The starting design was a 66-residue minibinder aimed at a DNA-binding protein from Halobacteria. It laid its first helix along a mostly helical face of the target, with its second helix making fewer contacts. Nothing here was measured: both the structures and the effects on binding came from a predictive model.

The target sequence: MAVEEPTILVVDDEADVTDLYATWLEDSYDVQRAYEGREALDMLDDEVDVVLLDRRMPGLSGDEVLAELRNRELHSRVVMVTAVKPDYDIIDMGFDDYLVKPVSKDDLYTTVGGMLTRVEYDAKMQEYFSLASKKAVLETEKDEDELHRNEQYQELQAEVERLRESVDDSRDDLDSHDDFVGAFRDLD

The starting binder: SVKRYKRLYLFALEVFQFLEKRYEIAVERGLTPHVIKQAYVYYRNARRDLERARKEYERAIEEEAQ

Structure prediction before any mutation:
């Protein structure tokens, strides 16, 4: 099995920003660049592992690109990298992490590395990590009193807790080998 | 900034709580050794990540206070 470099797509209409992020990441990754939303959608496929996506772009916005990526059911992890400060609207968005500009080279590497590590977990755990990231973002940007009064945040908290308490019926449960353990005891 | 380190710490805390719970359930229900071992490794790595994130957040707070 061949080991391939992960593919990162950087999407930002500010060419200097796109080129800077791409230059930073090219030391370690296969980097693709898109300077507008339509271009990004034309480049998206199953080979793109992580998308770094600005929200505010002329024409097709980052929010619209994200929605289309999720409608296509692509597995790419999406990190919003934008000057737009997060608000409660992020809860319904389908991204995996949210970085507020300005970002450093270290920030991008830490975040991309984290996104790539998430693929080693099952889909339910990956969903949990995305919700946990949104929760952390809001808790950092909003006052505690405001958060406790917001219904969208309360629903996010409840979903995070629900997922934490649920037993995942994924491949891990299928690998429990109840038959194997039982057979072993029978031989004894 | 301090906000960035706070965000990373809060995320690491959520991940740790989730993976700790999964490890506890795997042990409590007596799942196979392979499943328990993998759950333990995830839990251990999350614990280490949380401790690192906490220290970095605490350092960032102290630097801002200066």
């Amino acid at each position: 099995m061949a080991v391939e470099e992960p593919t990162i797509l950087v999407v930002d209409d500010e060419a200097d920003v796109t080129d800077l992020y791409a230059t930073w990441l090219e030391d370690s990754y296969d980097v693709q660049r898109a300077y507008e939303g339509r271009e990004a959608l034309d480049m998206l496929d199953d080979e793109v592992d992580v998308v770094l996506l600005d929200r505010r772009m002329p024409g097709l916005s980052g929010d619209e690109v994200l929605a289309e990526l999720r409608n296509r059911e692509l597995h790419s992890r999406v990190v919003m990298v934008t000057a737009v400060k997060p608000d409660y609207d992020i809860i319904d968005m389908g991204f995996d992490d949210y970085l507020v500009k300005p970002v450093s080279k270290d920030d991008l590497y830490t975040t991309v590395g984290g996104m790539l590590t998430r693929v080693e977990y099952d889909a339910k755990m990956q969903e949990y990590f995305s919700l946990a990231s949104k929760k952390a973002v809001l808790e950092t940007e909003k006052d505690e009193d405001e958060l406790h009064r917001n219904e969208q945040y309360q629903e996010l908290q409840a979903e995070v807790e629900r997922l934490r308490e649920s037993v995942d019926d994924s491949r891990d449960d299928l690998d429990s080998h109840d038959d194997f353990v039982g057979a072993f005891r029978d031989l004894d | 900034s301090v906000k960035r380190y706070k965000r990373l710490y809060l995320f690491a805390l959520e991940v740790f709580q989730f993976l700790e719970k999964r490890y506890e359930i795997a042990v409590e229900r007596g799942l196979t050794p392979h499943v328990i071992k993998q759950a333990y490794v995830y839990y251990r790595n999350a614990r280490r990540d949380l401790e690192r994130a906490r220290k970095e957040y605490e350092r960032a707070i102290e630097e801002e206070a200066q």

The first variant combined Leu10Glu and Val35Leu. In the binder's first helix, Leu10 had rested against target Ala136, and in the second, Val35 had met target Asp175. By the model's reckoning, this was a far weaker binder than the starting design, which stayed the running best. No reliable placement emerged. Burying a charge against alanine could have been costly, but the two substitutions were not separated.

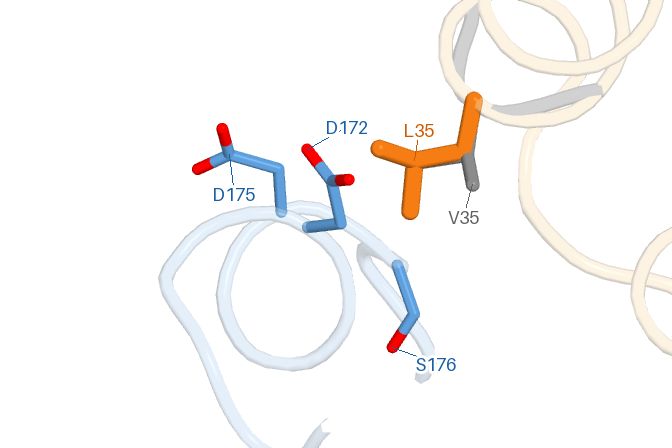
Val35Leu overlaid on the earlier pose near target Asp172, Asp175 and Ser176, with the old side chain gray, the new one orange and target residues blue. Only one of the repeated predictions is pictured each time, with dashes for its possible hydrogen bonds; the discussion ignores those that don't recur across predictions.

Next came Lys6His with Val15Ala, both in the first helix. Lys6 had grazed target Glu139 and Thr140, while Val15 had leaned on target Phe129. The predicted effect on binding was strongly unfavorable, and the pair was dropped. Again the model could not place the binder with confidence. Alanine may have left a gap beside the aromatic ring, though the lost lysine could also have mattered.

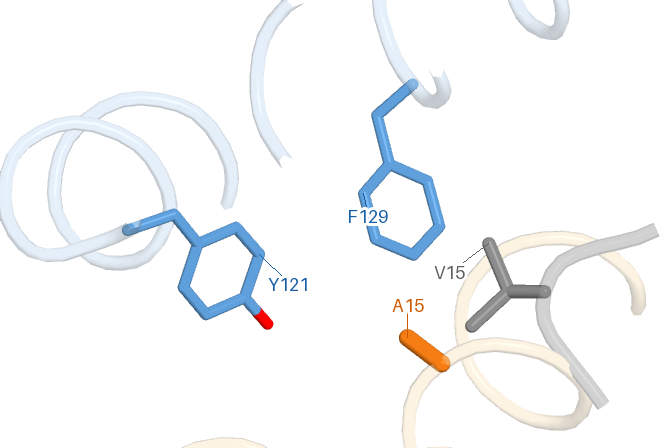
Val15Ala with target Tyr121 and Phe129.

Glu14Tyr changed a first-helix glutamate that had hydrogen-bonded to target Tyr128, touched Ala132 and formed salt bridges with Lys135 and Arg164. Here the substitution raised predicted binding, giving a new running best. Tyrosine gave up the salt bridges but lay against target Tyr128, Ala132, Lys135, Ala136 and Glu139, hydrogen-bonding to Lys135 and Glu139. A broad ring with a polar tip probably suited this patch of small residues bordered by charges.

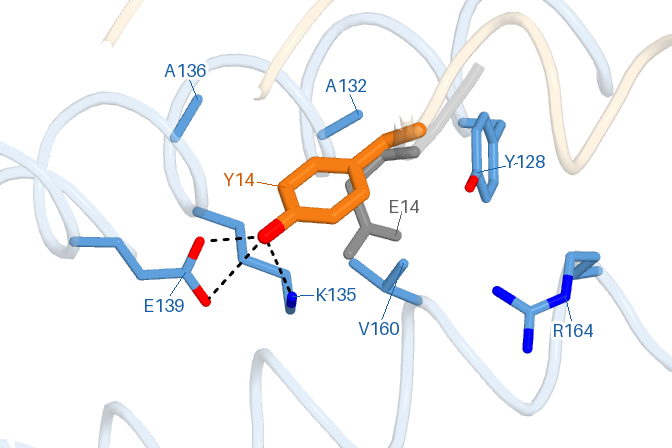
Glu14Tyr among target Tyr128, Ala132, Lys135, Ala136, Glu139 and Arg164.

One helical turn away, Phe11Trp enlarged a ring that had sat against target Phe129, Ala132 and Ser133. The variant was predicted to bind less strongly than the running best and was set aside. Tryptophan kept those neighbors and also reached target Arg118, while binder Arg29 lost a hydrogen bond to the backbone of target Asp168. Perhaps the larger ring fitted awkwardly and nudged the helix.

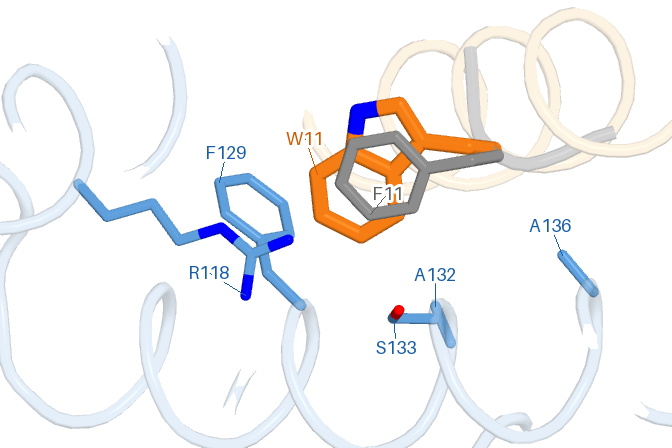
Phe11Trp with target Arg118, Phe129, Ala132 and Ser133.

Gln17Phe, further along the first helix, replaced a glutamine that had hydrogen-bonded to target Arg164. In the model's estimate, the variant was about as good a binder as the running best, so glutamine stayed. Phenylalanine only brushed Arg164, suggesting that the hydrogen bond had contributed little and that the ring found little to cover.

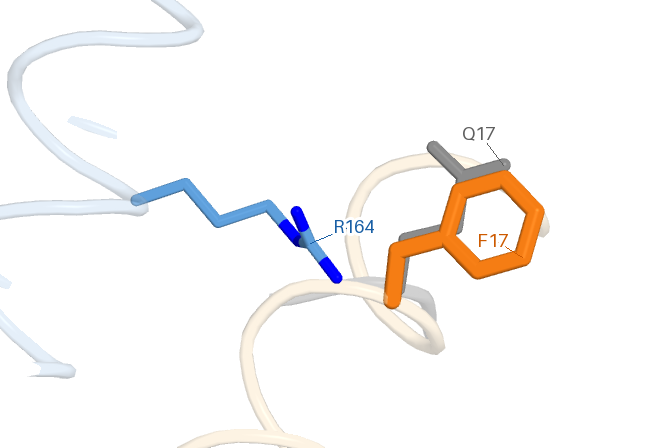
Gln17Phe beside target Arg164.

Phe11Tyr added a hydroxyl to the binder ring lying against target Phe129, Ala132 and Ser133. The computed call on binding was unfavorable, and phenylalanine was retained. Tyrosine preserved those contacts and gained a hydrogen bond to target Arg118, so the contacts alone did not explain the loss. Like tryptophan, it was larger and more polar than phenylalanine, which this site may have tolerated poorly.

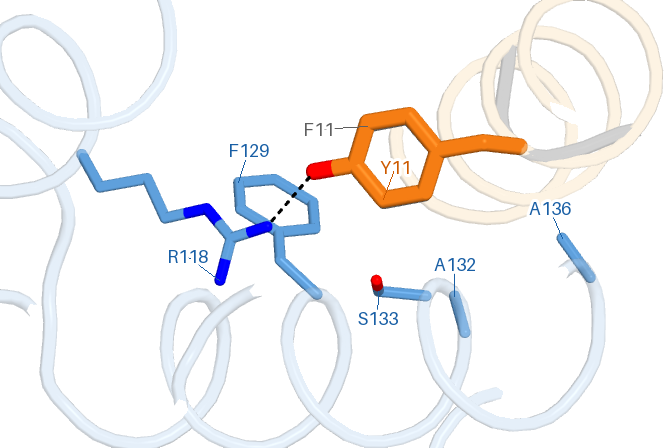
Phe11Tyr with target Arg118, Phe129, Ala132 and Ser133.

Arg4His and Gln38Met came together. Arg4, early in the first helix, had formed a salt bridge with target Asp107, and Gln38, in the second, had touched target Phe180. The pair held predicted binding roughly steady and was not carried forward. Histidine still met Asp107 without the salt bridge, and methionine touched target Val181 instead of Phe180. Either both substitutions mattered little or their effects canceled.

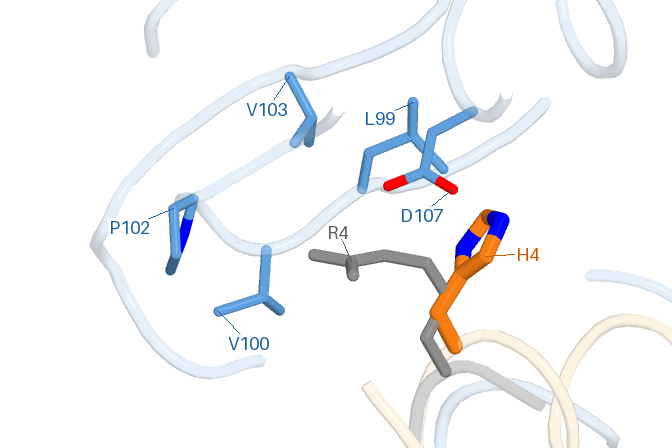
Arg4His near target Leu99, Pro102 and Asp107.

Asn45Asp put a negative charge on the second helix, where asparagine had only skimmed target Arg185. This variant was expected to bind about as strongly as the running best, which remained in place. Aspartate made no lasting contact with the target, so a nearby arginine was apparently not enough to secure a salt bridge.

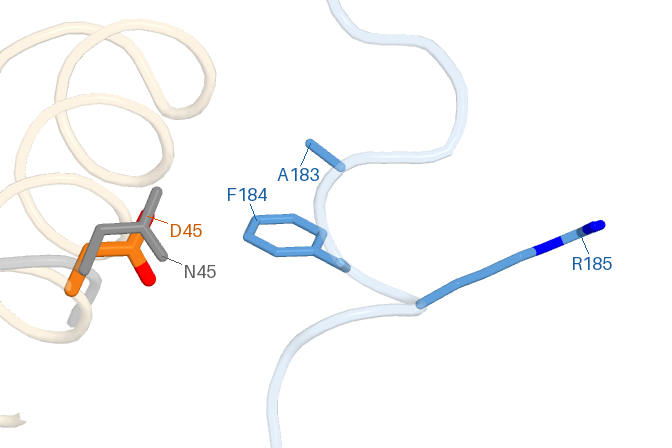
Asn45Asp near target Ala183, Phe184 and Arg185.

Tyr14Glu was then paired with Arg48Glu. Tyr14 had stretched from target Tyr128 to Glu139, and Arg48, in the second helix, had formed salt bridges with target Asp186 and Asp188. The model judged this a much weaker binder than the running best, and it was discarded. Glu14 recovered its original salt bridges but lost Ala136 and Glu139, while Glu48 found no stable partner. Undoing the earlier gain probably explained part of the drop, and facing acidic residues with another acid may have deepened it.

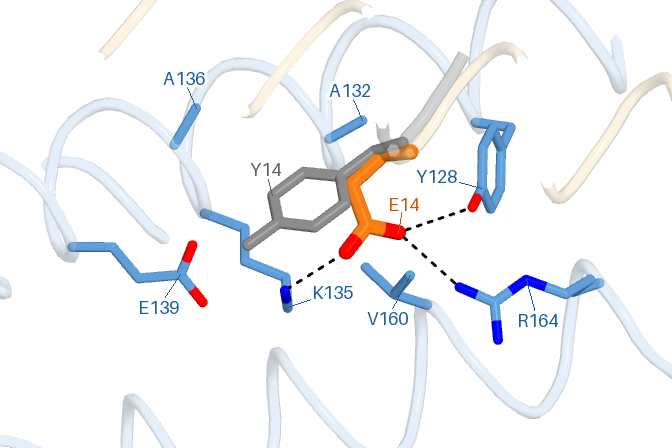
Tyr14Glu among target Tyr128, Ala132, Lys135, Ala136, Glu139 and Arg164.

Another variant joined Tyr14Ile to Val41Phe. Tyr14 had hydrogen-bonded to target Lys135 and Glu139, and Val41, in the second helix, had touched target Ala183. The predicted effect on binding was unfavorable, so neither was kept. Isoleucine still met target Tyr128, Ala132 and Lys135, but lost those hydrogen bonds and fell short of Ala136 and Glu139. Phe41 lay against target Phe184 and Asp188. The shorter reach at position 14 was a plausible cause, though Phe41 may have shared in it.

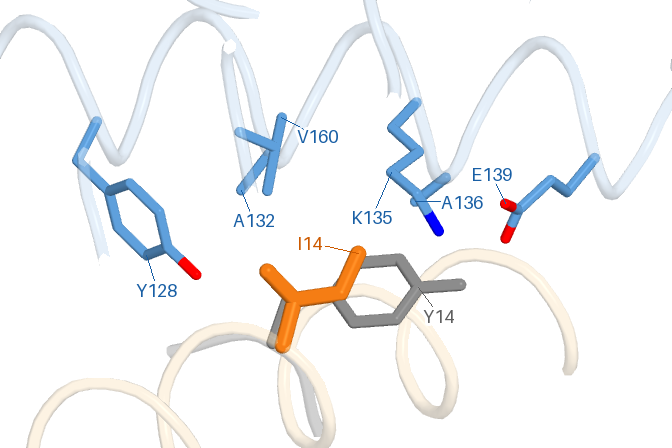
Tyr14Ile among target Tyr128, Ala132, Lys135, Ala136 and Glu139.

Leu10Glu returned with Leu31Gln. Leu10 had covered target Ala136, and Leu31, in the loop between the binder's helices, had touched target Leu174. Together they sharply lowered predicted binding and were dropped. The model gave no trustworthy arrangement of the complex. Both Glu10 variants had now failed in this way, casting suspicion on the charge, although it was never tried alone.

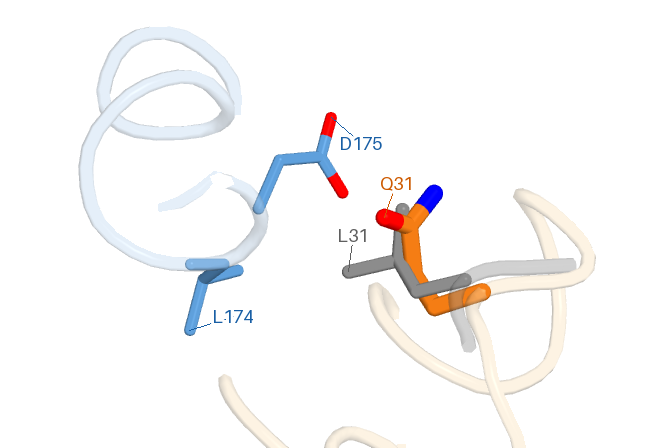
Leu31Gln overlaid on the earlier pose near target Leu174 and Asp175.

Leu10Pro altered that same contact with target Ala136 on its own. The variant was predicted to bind far less strongly than the running best, and leucine stayed. The binder adopted a different pose, with Pro10 against target Phe180. Proline lacks the backbone hydrogen-bond donor that a helix needs, so it may have distorted the first helix as well as removing leucine's nonpolar cover.

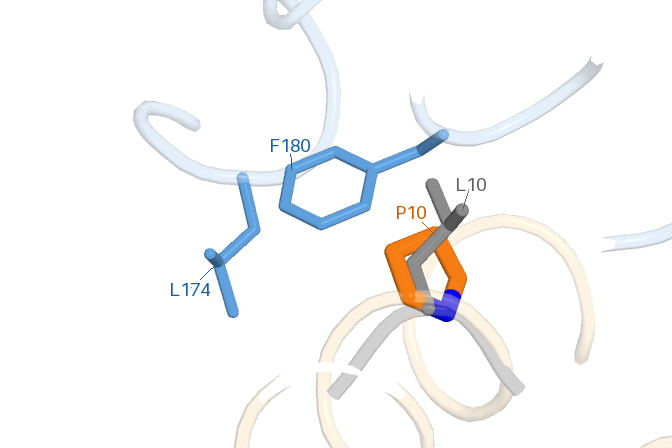
Leu10Pro, with the old binder overlaid on the new pose, near target Leu174 and Phe180.

Phe11Tyr came back alongside Tyr42Ile. Phe11 had nestled against target Phe129, Ala132 and Ser133, and Tyr42, in the second helix, had met target Tyr121, Phe180, Gly182 and Ala183. By the model's account, this was a weaker binder than the running best, and it was left behind. Tyr11 again hydrogen-bonded to target Arg118, while Ile42 retained only Phe180. Since Phe11Tyr alone had been unfavorable, the cost of trimming position 42 remained unclear.

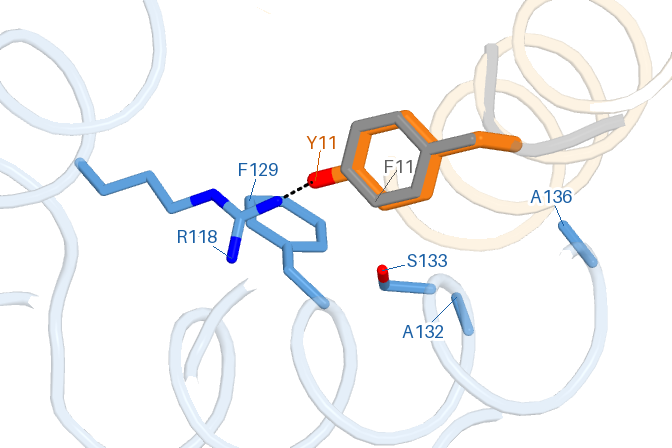
Phe11Tyr, in the variant with Tyr42Ile, beside target Arg118, Phe129, Ala132 and Ser133.

Leu19Met changed a first-helix leucine that had made only glancing contact with target Met125. The computed call on binding was favorable, and this became the running best. Methionine settled against target Tyr121, Met125 and Phe129. Its longer, flexible, unbranched chain probably reached into a hydrophobic patch that leucine could not fill. Nearby, binder Phe18 traded contact with target Val167 for Leu163.

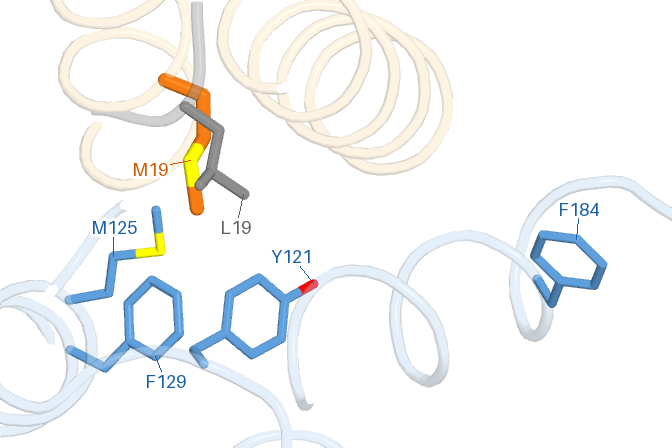
Leu19Met with target Tyr121, Met125 and Phe129.

Phe18Tyr was combined with His34Glu. Phe18, in the first helix, had lain against target Met125, Tyr128, Leu163 and Arg164, while His34, in the second, had just brushed target Asp179. Here predicted binding rose, and both substitutions entered the running best. Tyr18 kept the same neighbors, and Glu34 had no persistent partner. The pose shifted, and binder Arg22 left target Asp122 and Met125 to hydrogen-bond with the backbone of Arg164 and Ser166. That rearrangement may have helped, but neither substitution could be credited alone.

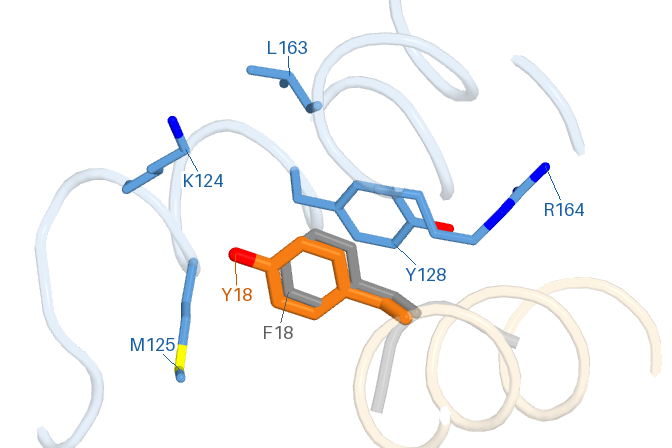
Phe18Tyr among target Lys124, Met125, Tyr128, Leu163 and Arg164.

Ile36Val shortened a second-helix residue that had no sustained contact with the target. The variant was predicted to bind about as strongly as the running best and was not adopted. Valine likewise stayed clear of the target. The pose shifted, and binder Arg22 lost its new hydrogen bonds and returned to target Met125, suggesting that those bonds were not essential.

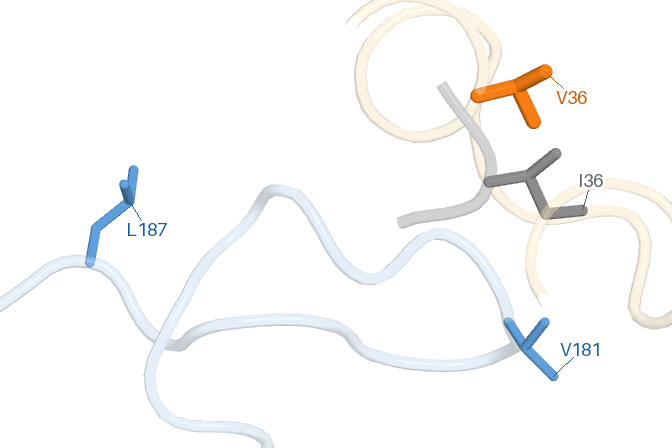
Ile36Val with target Val181 and Leu187.

The best design overall therefore carried Glu14Tyr, Phe18Tyr, Leu19Met and His34Glu. It was predicted to bind far better than the start, with a confidently modelled interface.

Its sequence: SVKRYKRLYLFALYVFQYMEKRYEIAVERGLTPEVIKQAYVYYRNARRDLERARKEYERAIEEEAQ

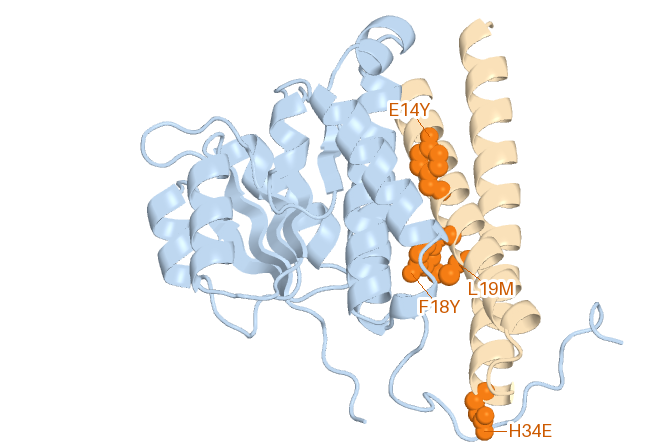
The final complex, with the target pale blue, the binder pale orange and the side chains that differ from the start as orange spheres.

What the predictions favored against this target was a first helix with a closely fitted nonpolar and aromatic face. That meant leucine at binder position 10 over target Ala136, phenylalanine at 11 and valine at 15 against Phe129, and flexible methionine at 19 reaching Tyr121 and Phe129. Position 14 did best with tyrosine, offering a ring for target Ala132 and Ala136 and hydrogen bonds for Lys135 and Glu139. An aromatic ring at 18 lay between target Met125, Tyr128 and Leu163, with tyrosine favored only in company with Glu34. Around this core, binder Lys3, Arg4, Arg7 and Lys21 paired with target Glu141, Asp107, Asp97 and Glu165, respectively, though their individual worth was not established.

The predictions argued against proline at binder position 10 and larger, more polar rings at 11. Less certainly, because they came from paired substitutions, they also discouraged acids at 10 or 48, alanine at 15 and isoleucine at 14. Overall, the model favored side chains that filled the target's nonpolar patches without crowding them, and an extra hydrogen bond or salt bridge was no guarantee of a gain.